# Nanobody variants against the penicillinase repressor from Eubacteriales

Target sequence: MEAKYNLSSQEYEIMSILWKENREMTLAEIADLLWDAGFEISIGTVKTYLQRIVKKGALIAPKHGHKLMYMPSSSEEAFAQKWTQDFLNKSFRGSLKAFICTLTGNHDLSEEEKKMLRNLYDDK

Starting nanobody (numbered sequentially, like the target): QVQLVESGGGLVRPGGSLRLSCAASGSISSFNLVGWYRQAPGKQRELVARIYKRGSTDYADSVKGRFTISRDNAKNAVYLQMNSLKPEDTAVYYCNAYLFGFGLGEYWGQGTQVTVSS

This is the structural model for those sequences.
């Protein structure tokens, strides 16, 4: 997968380890874990990716004195929800109908898909 | 679909040893991280030991020096050698494997019971 949740494949790989650890980590700790996990990424390149991920909102970088720490801003699920909503707003003017029509090639939903959506709506 | 199957659990006296095995249906060497977690009754699941793709290991403080994780890529298996077992080691032990960068890349076995009792 080349990209997911507006993250590049490399950025997503880094975030997947951070979501699993779910704690504050230094640049050095992150670089060591990536190396141990089988990724050949220099610490300078890791720093560049972490800065990009912070700008994209998936990561925060609180400081503890002079030490920069990194942690996920939210769970992977919460990040995916926010990304999906932003995508809908930018590409489909927030229209769920327009998004579904594009996914289905402007064909009507199947009867099974319609029943699934009705069940979700009726439960709320 | 990757399946993980644990074996080697059982009843053992304090001070005894057991060796847990985790066999995978897919290639175990492809995972970035493989390890063992345990859950005792009424407690949260906790990490016991893990081995990274490049071979480094992490251990919970409570098992350091007593437990050893290893991987045999030829047999497509991960092992947990448990020595000097204590009643506090009683739990269900779960094999866990993880692929980073893949959205549904965490896999769990069904668990194997380890009981340390007189």
């Amino acid at each position: 997968m080349e990209a997911k949740y507006n993250l590049s494949s490399q950025e997503y790989e880094i975030m997947s380890i951070l979501w699993k650890e779910n704690r504050e980590m230094t640049l050095a700790e992150i670089a060591d874990l990536l190396w141990d996990a089988g990724f050949e990424i220099s610490i300078g390149t890791v720093k560049t990716y972490l800065q990009r991920i912070v700008k994209k909102g998936a990561l925060i970088a609180p400081k503890h004195g002079h030490k920069l720490m990194y942690m996920p801003s939210s769970s992977e699920e919460a990040f995916a929800q926010k990304w999906t909503q932003d995508f809908l707003n930018k590409s489909f003017r927030g229209s769920l109908k327009a998004f579904i029509c594009t996914l289905t090639g402007n064909h009507d939903l199947s009867e099974e898909e319609k029943k699934m959506l009705r069940n979700l709506y009726d439960d709320k | 679909q990757v399946q993980l199957v644990e074996s080697g659990g059982g009843l053992v006296r304090p001070g005894g040893s057991l060796r847990l095995s985790c066999a995978a249906s897919g290639s175990i060497s492809s995972f970035n991280l493989v390890g063992w977690y345990r859950q005792a009754p009424g407690k949260q699941r906790e990490l016991v030991a893990r081995i990274y793709k490049r071979g480094s290991t992490d251990y919970a403080d409570s098992v350091k020096g007593r437990f050893t994780i290893s991987r045999d890529n030829a047999k497509n298996a991960v092992y947990l050698q448990m020595n000097s077992l204590k009643p506090e080691d009683t739990a269900v032990y779960y094999c866990n494997a993880y692929l980073f960068g893949f959205g549904l890349g965490e896999y769990w076995g069904q668990g194997t019971q380890v009981t340390v009792s007189s």

All structures and binding effects described here were computed, and none was measured.

## 1. Y98L

Tyr98, in the binder's CDR3, rested against target Lys20. Following Y98L, the binder was predicted to bind more tightly, and this mutant became the current lead. Leu98 touched both Ser16 and Lys20, while binder Phe100 and Gly101 gained contacts with target Glu13. The smaller, nonpolar side chain may have let the loop settle better against this helix.

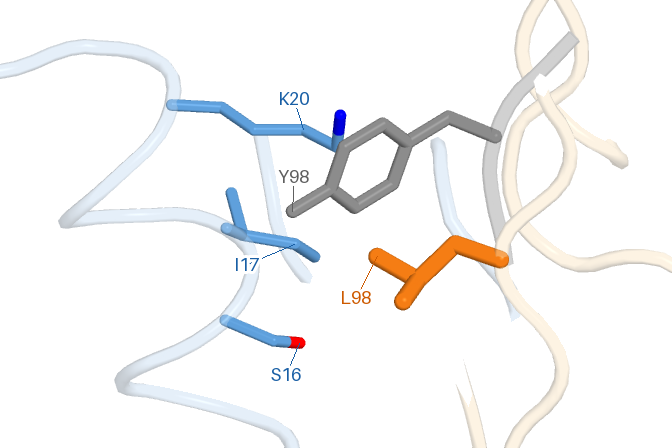
Y98L beside target Ser16, Ile17 and Lys20, with the old side chain in gray, the new one in orange and target residues in blue. Throughout, dashed lines are the polar contacts of just the one model drawn; some don't hold up in repeat predictions, and the text doesn't count them.

## 2. L99E

Binder Leu99, also in CDR3, had no persistent target contact. L99E weakened predicted affinity and was dropped. The backbone of Glu99 hydrogen-bonded to target Gln10, but the pose shifted, separating binder Leu98 from Ser16 and binder Leu104 from Tyr12 and Glu13. The lost packing probably outweighed the new bond.

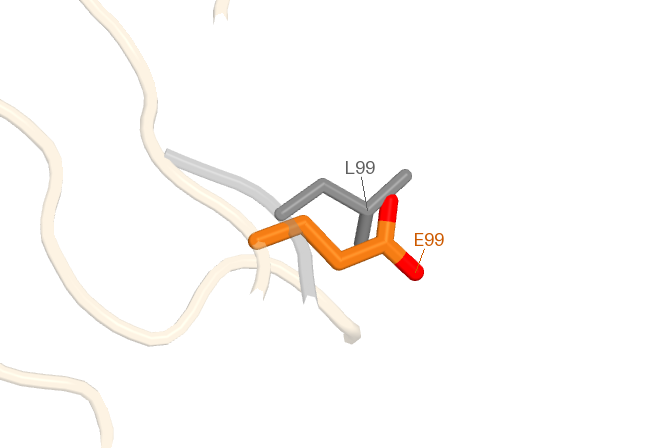
L99E, with the old binder laid onto the new pose and no target residue near enough to draw.

## 3. Y52I

Tyr52, in the binder's CDR2, packed against target Leu33, Asp36 and Ala37. Y52I yielded a binder modelled to grip far less firmly than the current lead. Ile52 no longer reached Leu33, and binder Lys53 and Ser56 lost their hydrogen bonds to Asp36. The broad ring seemed to seat CDR2 in a way that a shorter, branched side chain could not.

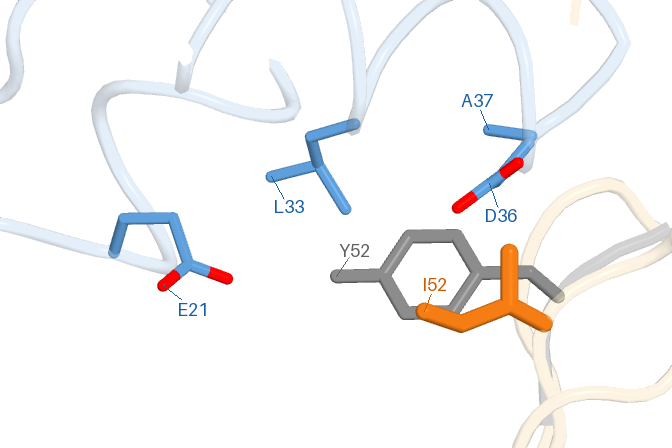
Y52I among target Glu21, Leu33, Asp36 and Ala37.

## 4. Y52N

This mutant placed a small amide where binder Tyr52 had covered target Leu33, Asp36 and Ala37. Following Y52N, the binder was expected to bind far less tightly. No reliable pose emerged, although asparagine plausibly lacked the size and nonpolar surface to replace the ring.

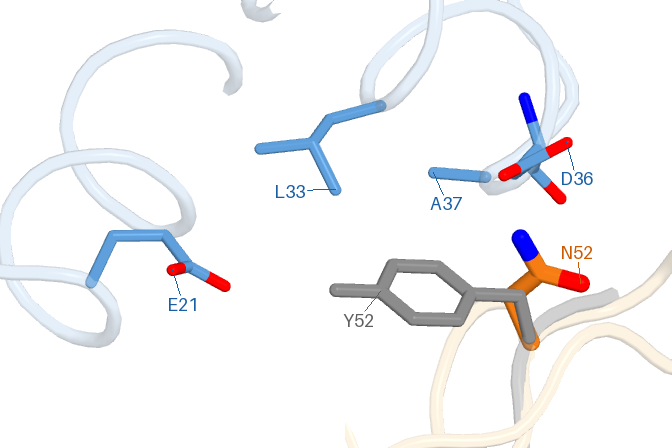
Y52N laid onto the earlier design's pose, near target Glu21, Leu33, Asp36 and Ala37.

## 5. D58N and L104A

Binder Asp58 (CDR2) lay near the like charge of target Glu21, and binder Leu104 (CDR3) packed against Tyr12 and Glu13. Together, D58N and L104A improved predicted affinity, making this mutant the current lead. Asn58 hydrogen-bonded to Glu21, while Ala104 and binder Phe100 contacted target Met1. Exchanging repulsion for a hydrogen bond was a plausible benefit, but neither change was tested alone.

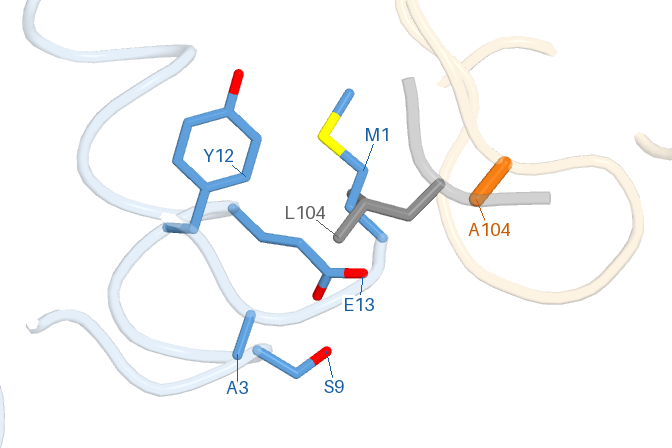
L104A with target Met1, Ala3, Ser9, Tyr12 and Glu13.

## 6. Y52I, R54N and S56K

All three changes fell in the binder's CDR2. In the current lead, Tyr52 also touched target Ile17 and hydrogen-bonded to Glu21. Arg54 contacted Trp35, Asp36 and Gly38 and formed a salt bridge with Glu40, while Ser56 hydrogen-bonded to Asp36. The combination yielded a binder predicted to grip far less firmly than the current lead.

Ile52 retained only Asp36 and Ala37, and Asn54 only Asp36, with which Lys56 formed a salt bridge. Y52I had been very damaging alone and might have accounted for much of the loss.

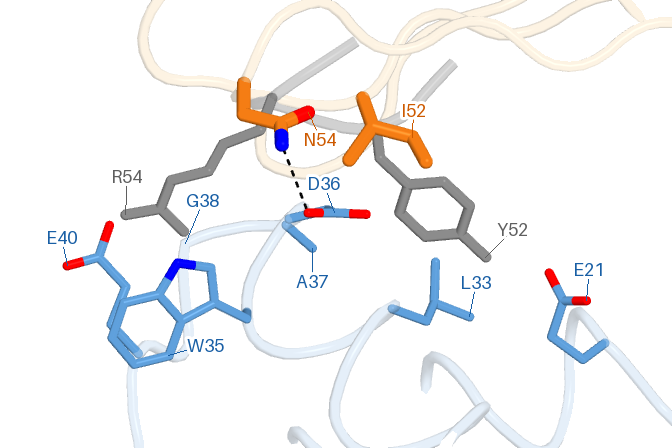
R54N and Y52I with target Glu21, Leu33, Trp35, Asp36, Ala37, Gly38 and Glu40.

## 7. Y52R and N96Q

Binder Tyr52 spanned target Ile17, Glu21, Leu33, Asp36 and Ala37, and Asn96 in CDR3 hydrogen-bonded to target Lys20. Following Y52R and N96Q, the binder was computed to bind far less tightly. The pose was too uncertain to assign contacts. Despite the nearby acids, arginine may have been a poor substitute for the ring, though N96Q could also have contributed.

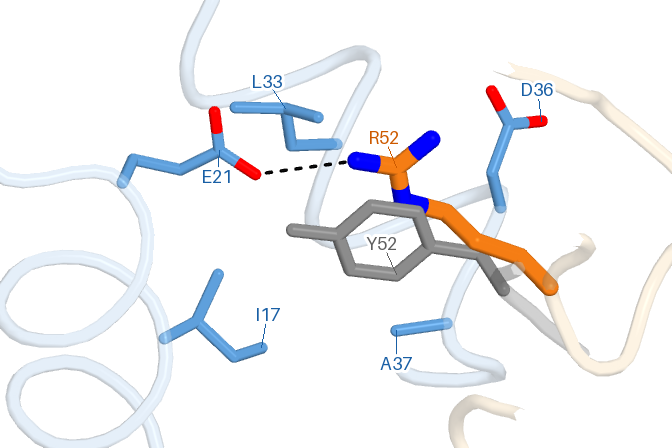
Y52R near target Ile17, Glu21, Leu33, Asp36 and Ala37.

## 8. L99E

This change was revisited in the current lead, where binder Leu99 only grazed target Met1. L99E greatly weakened predicted affinity. Glu99 made no lasting contact; binder Leu33 lost its packing on target Lys20, and framework Tyr37 gained a hydrogen bond to that lysine. These small differences did not explain the size of the loss.

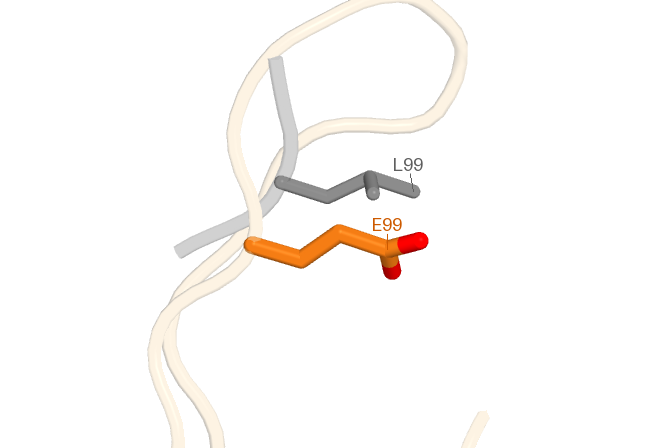
L99E, with no target residue within drawing distance.

## 9. Y52F and R54W

Binder Tyr52 hydrogen-bonded to target Glu21 alongside its packing, and binder Arg54 paired with Glu40. Y52F with R54W yielded a binder expected to grip far less firmly than the current lead. No dependable pose was obtained. Removing the hydroxyl, removing the charge or adding tryptophan's bulk could each have been responsible.

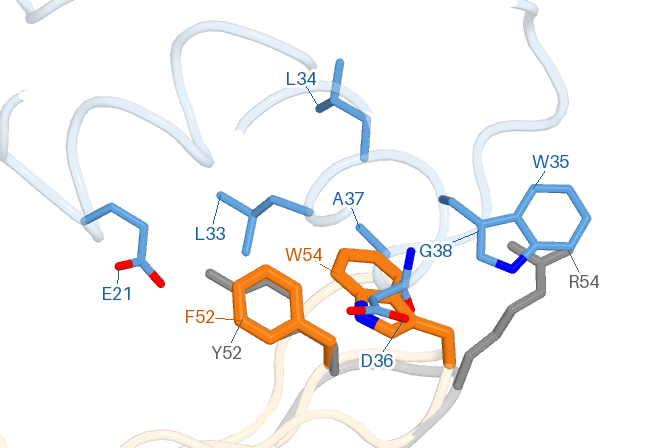
R54W and Y52F laid onto the earlier design's pose, with target Glu21, Leu33, Leu34, Trp35, Asp36, Ala37 and Gly38.

## 10. F100R

Phe100, in the binder's CDR3, packed against target Met1, Glu13, Ile17 and Phe39. Following F100R, the binder was predicted to bind far less tightly. Arg100 formed a salt bridge with Glu13 and a hydrogen bond to the Gly38 backbone but lost Met1 and Ile17. The new polar bonds apparently could not repay the loss of an aromatic ring on this largely hydrophobic patch.

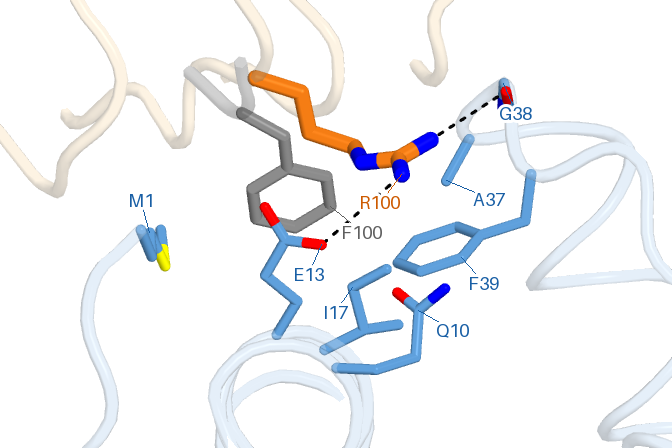
F100R among target Met1, Gln10, Glu13, Ile17, Ala37, Gly38 and Phe39.

## 11. S56K

Binder Ser56 touched and hydrogen-bonded to target Asp36. S56K left predicted affinity essentially as it was, and the current lead was retained. Lys56 lay against target Leu33 and Asp36 without forming a salt bridge, so added packing may have offset the lost hydrogen bond. This suggested that S56K had not driven the loss in mutant 6.

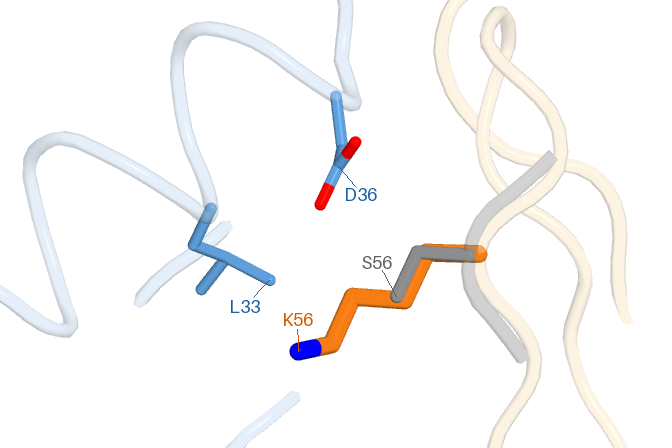
S56K beside target Leu33 and Asp36.

## 12. R50L, S56R and L99E

Binder Arg50 (CDR2) formed a salt bridge with target Glu21 and contacted Lys20, including a hydrogen bond to its backbone. Binder Ser56 bonded to Asp36, and Leu99 brushed Met1. The three changes yielded a binder modelled to grip more firmly than the current lead, which it replaced.

Leu50 kept only the packing on Lys20, while Arg56 lay against target Leu33 and formed a salt bridge with Asp36. Glu99 still just brushed Met1. Binder Tyr37 gained a hydrogen bond to Lys20, and Gly101 one to the Met1 backbone. The new salt bridge and the removal of a positive charge beside Lys20 may have helped, but no change could be credited individually. L99E, twice unfavorable alone, was either offset or behaved differently in this setting.

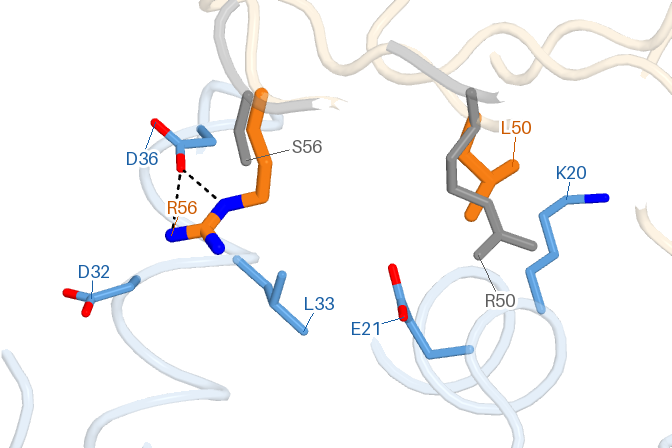
S56R and R50L with target Lys20, Glu21, Asp32, Leu33 and Asp36.

## 13. N58D, N96Y and G105S

Binder Asn58 and Asn96 hydrogen-bonded to target Glu21 and Lys20, respectively, and Gly105 in CDR3 skimmed Met1. Following N58D, N96Y and G105S, the binder was expected to bind far less tightly. Asp58 again faced the like charge of Glu21, and Ser105 made no stable contact. Tyr96 bonded to and packed against Lys20, but binder Leu50 and Leu98 lost their hold on it. Both repulsion and crowding around the lysine were possible causes.

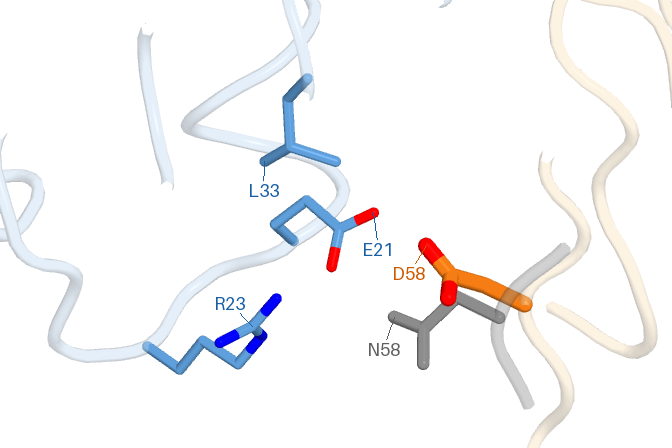
N58D near target Glu21, Arg23 and Leu33.

## 14. N32S, L33S and N58D

In the binder's CDR1, Asn32 hydrogen-bonded to the backbone of target Ala37, and Leu33 packed against Lys20. Binder Asn58 bonded to Glu21. N32S, L33S and N58D together weakened predicted affinity. Ser32 preserved the backbone bond, but Ser33 made only glancing contact with Ile17 and Lys20. Asp58 gained a salt bridge with target Arg23 yet remained next to Glu21, so repulsion and reduced packing may both have counted against it.

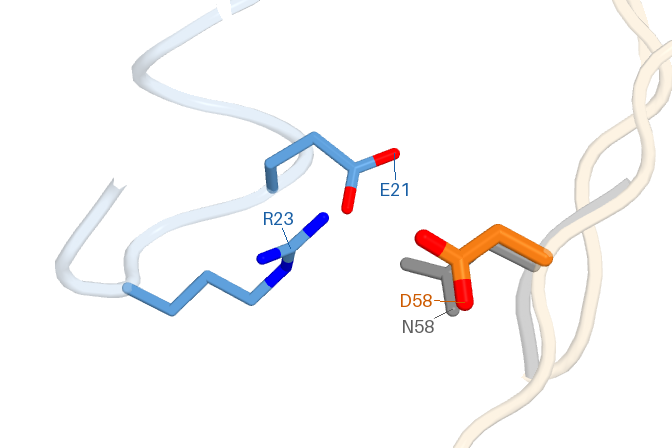
N58D between target Glu21 and Arg23.

## 15. N32A and L33I

Binder Asn32 bonded to the target's Ala37 backbone, and binder Leu33 rested on Lys20. N32A with L33I yielded a binder predicted to grip about as firmly as the current lead, which was kept. Ala32 packed against Ala37, and Ile33 reached Ile17 as well as Lys20. The extra nonpolar contact may have balanced the missing hydrogen bond.

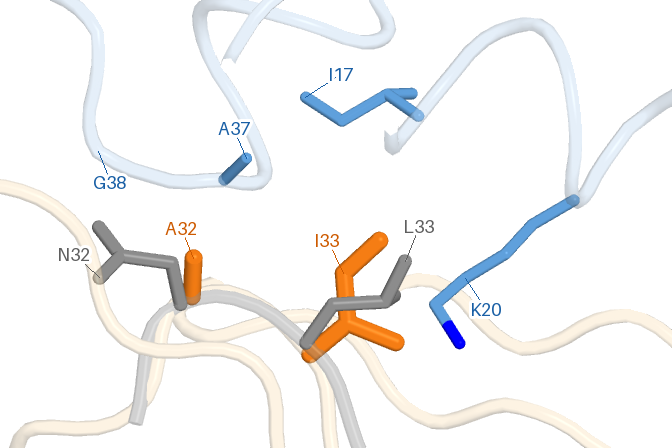
L33I and N32A with target Ile17, Lys20, Ala37 and Gly38.

## Best design and target preferences

Mutant 12 was the best design overall, carrying R50L, S56R, D58N, Y98L, L99E and L104A. It had a confidently modelled interface and was predicted to bind far more tightly than the starting nanobody.

Final sequence: QVQLVESGGGLVRPGGSLRLSCAASGSISSFNLVGWYRQAPGKQRELVALIYKRGRTNYADSVKGRFTISRDNAKNAVYLQMNSLKPEDTAVYYCNALEFGFGAGEYWGQGTQVTVSS

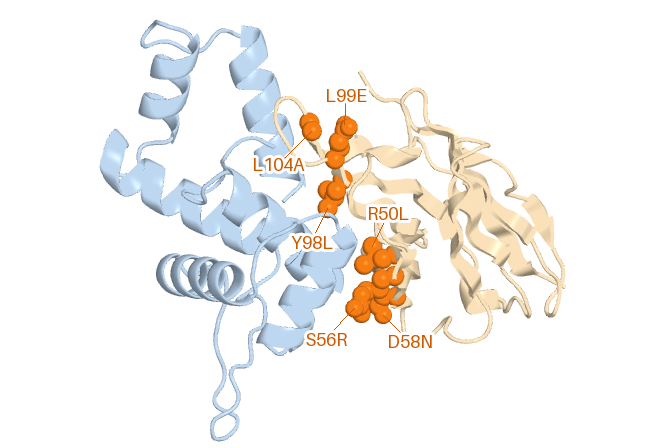
The whole final complex, with the target in pale blue, the binder in pale orange and side chains that differ from the start as orange spheres.

The predictions favored two aromatic anchors on the binder: Tyr52 across target Ile17, Leu33, Asp36 and Ala37, with a hydrogen bond to Glu21, and Phe100 against Met1, Glu13, Ile17 and Phe39. Around target Lys20, they favored leucine over tyrosine at binder position 98. The best design also surrounded that lysine with nonpolar Leu33 and Leu50, hydrogen bonds from Tyr37 and Asn96, and a salt bridge from Glu106.

The target's acidic residues appeared best served by binder Arg54 at Glu40, Arg56 at Asp36 and neutral Asn58 at Glu21, although these preferences rested on combined changes. Binder position 56 tolerated lysine, and positions 32 and 33 tolerated a nonpolar pair. The predictions argued against replacing Tyr52, trading Phe100's packing for charge or introducing Glu99 alone and, less directly, against placing an acid opposite target Glu21.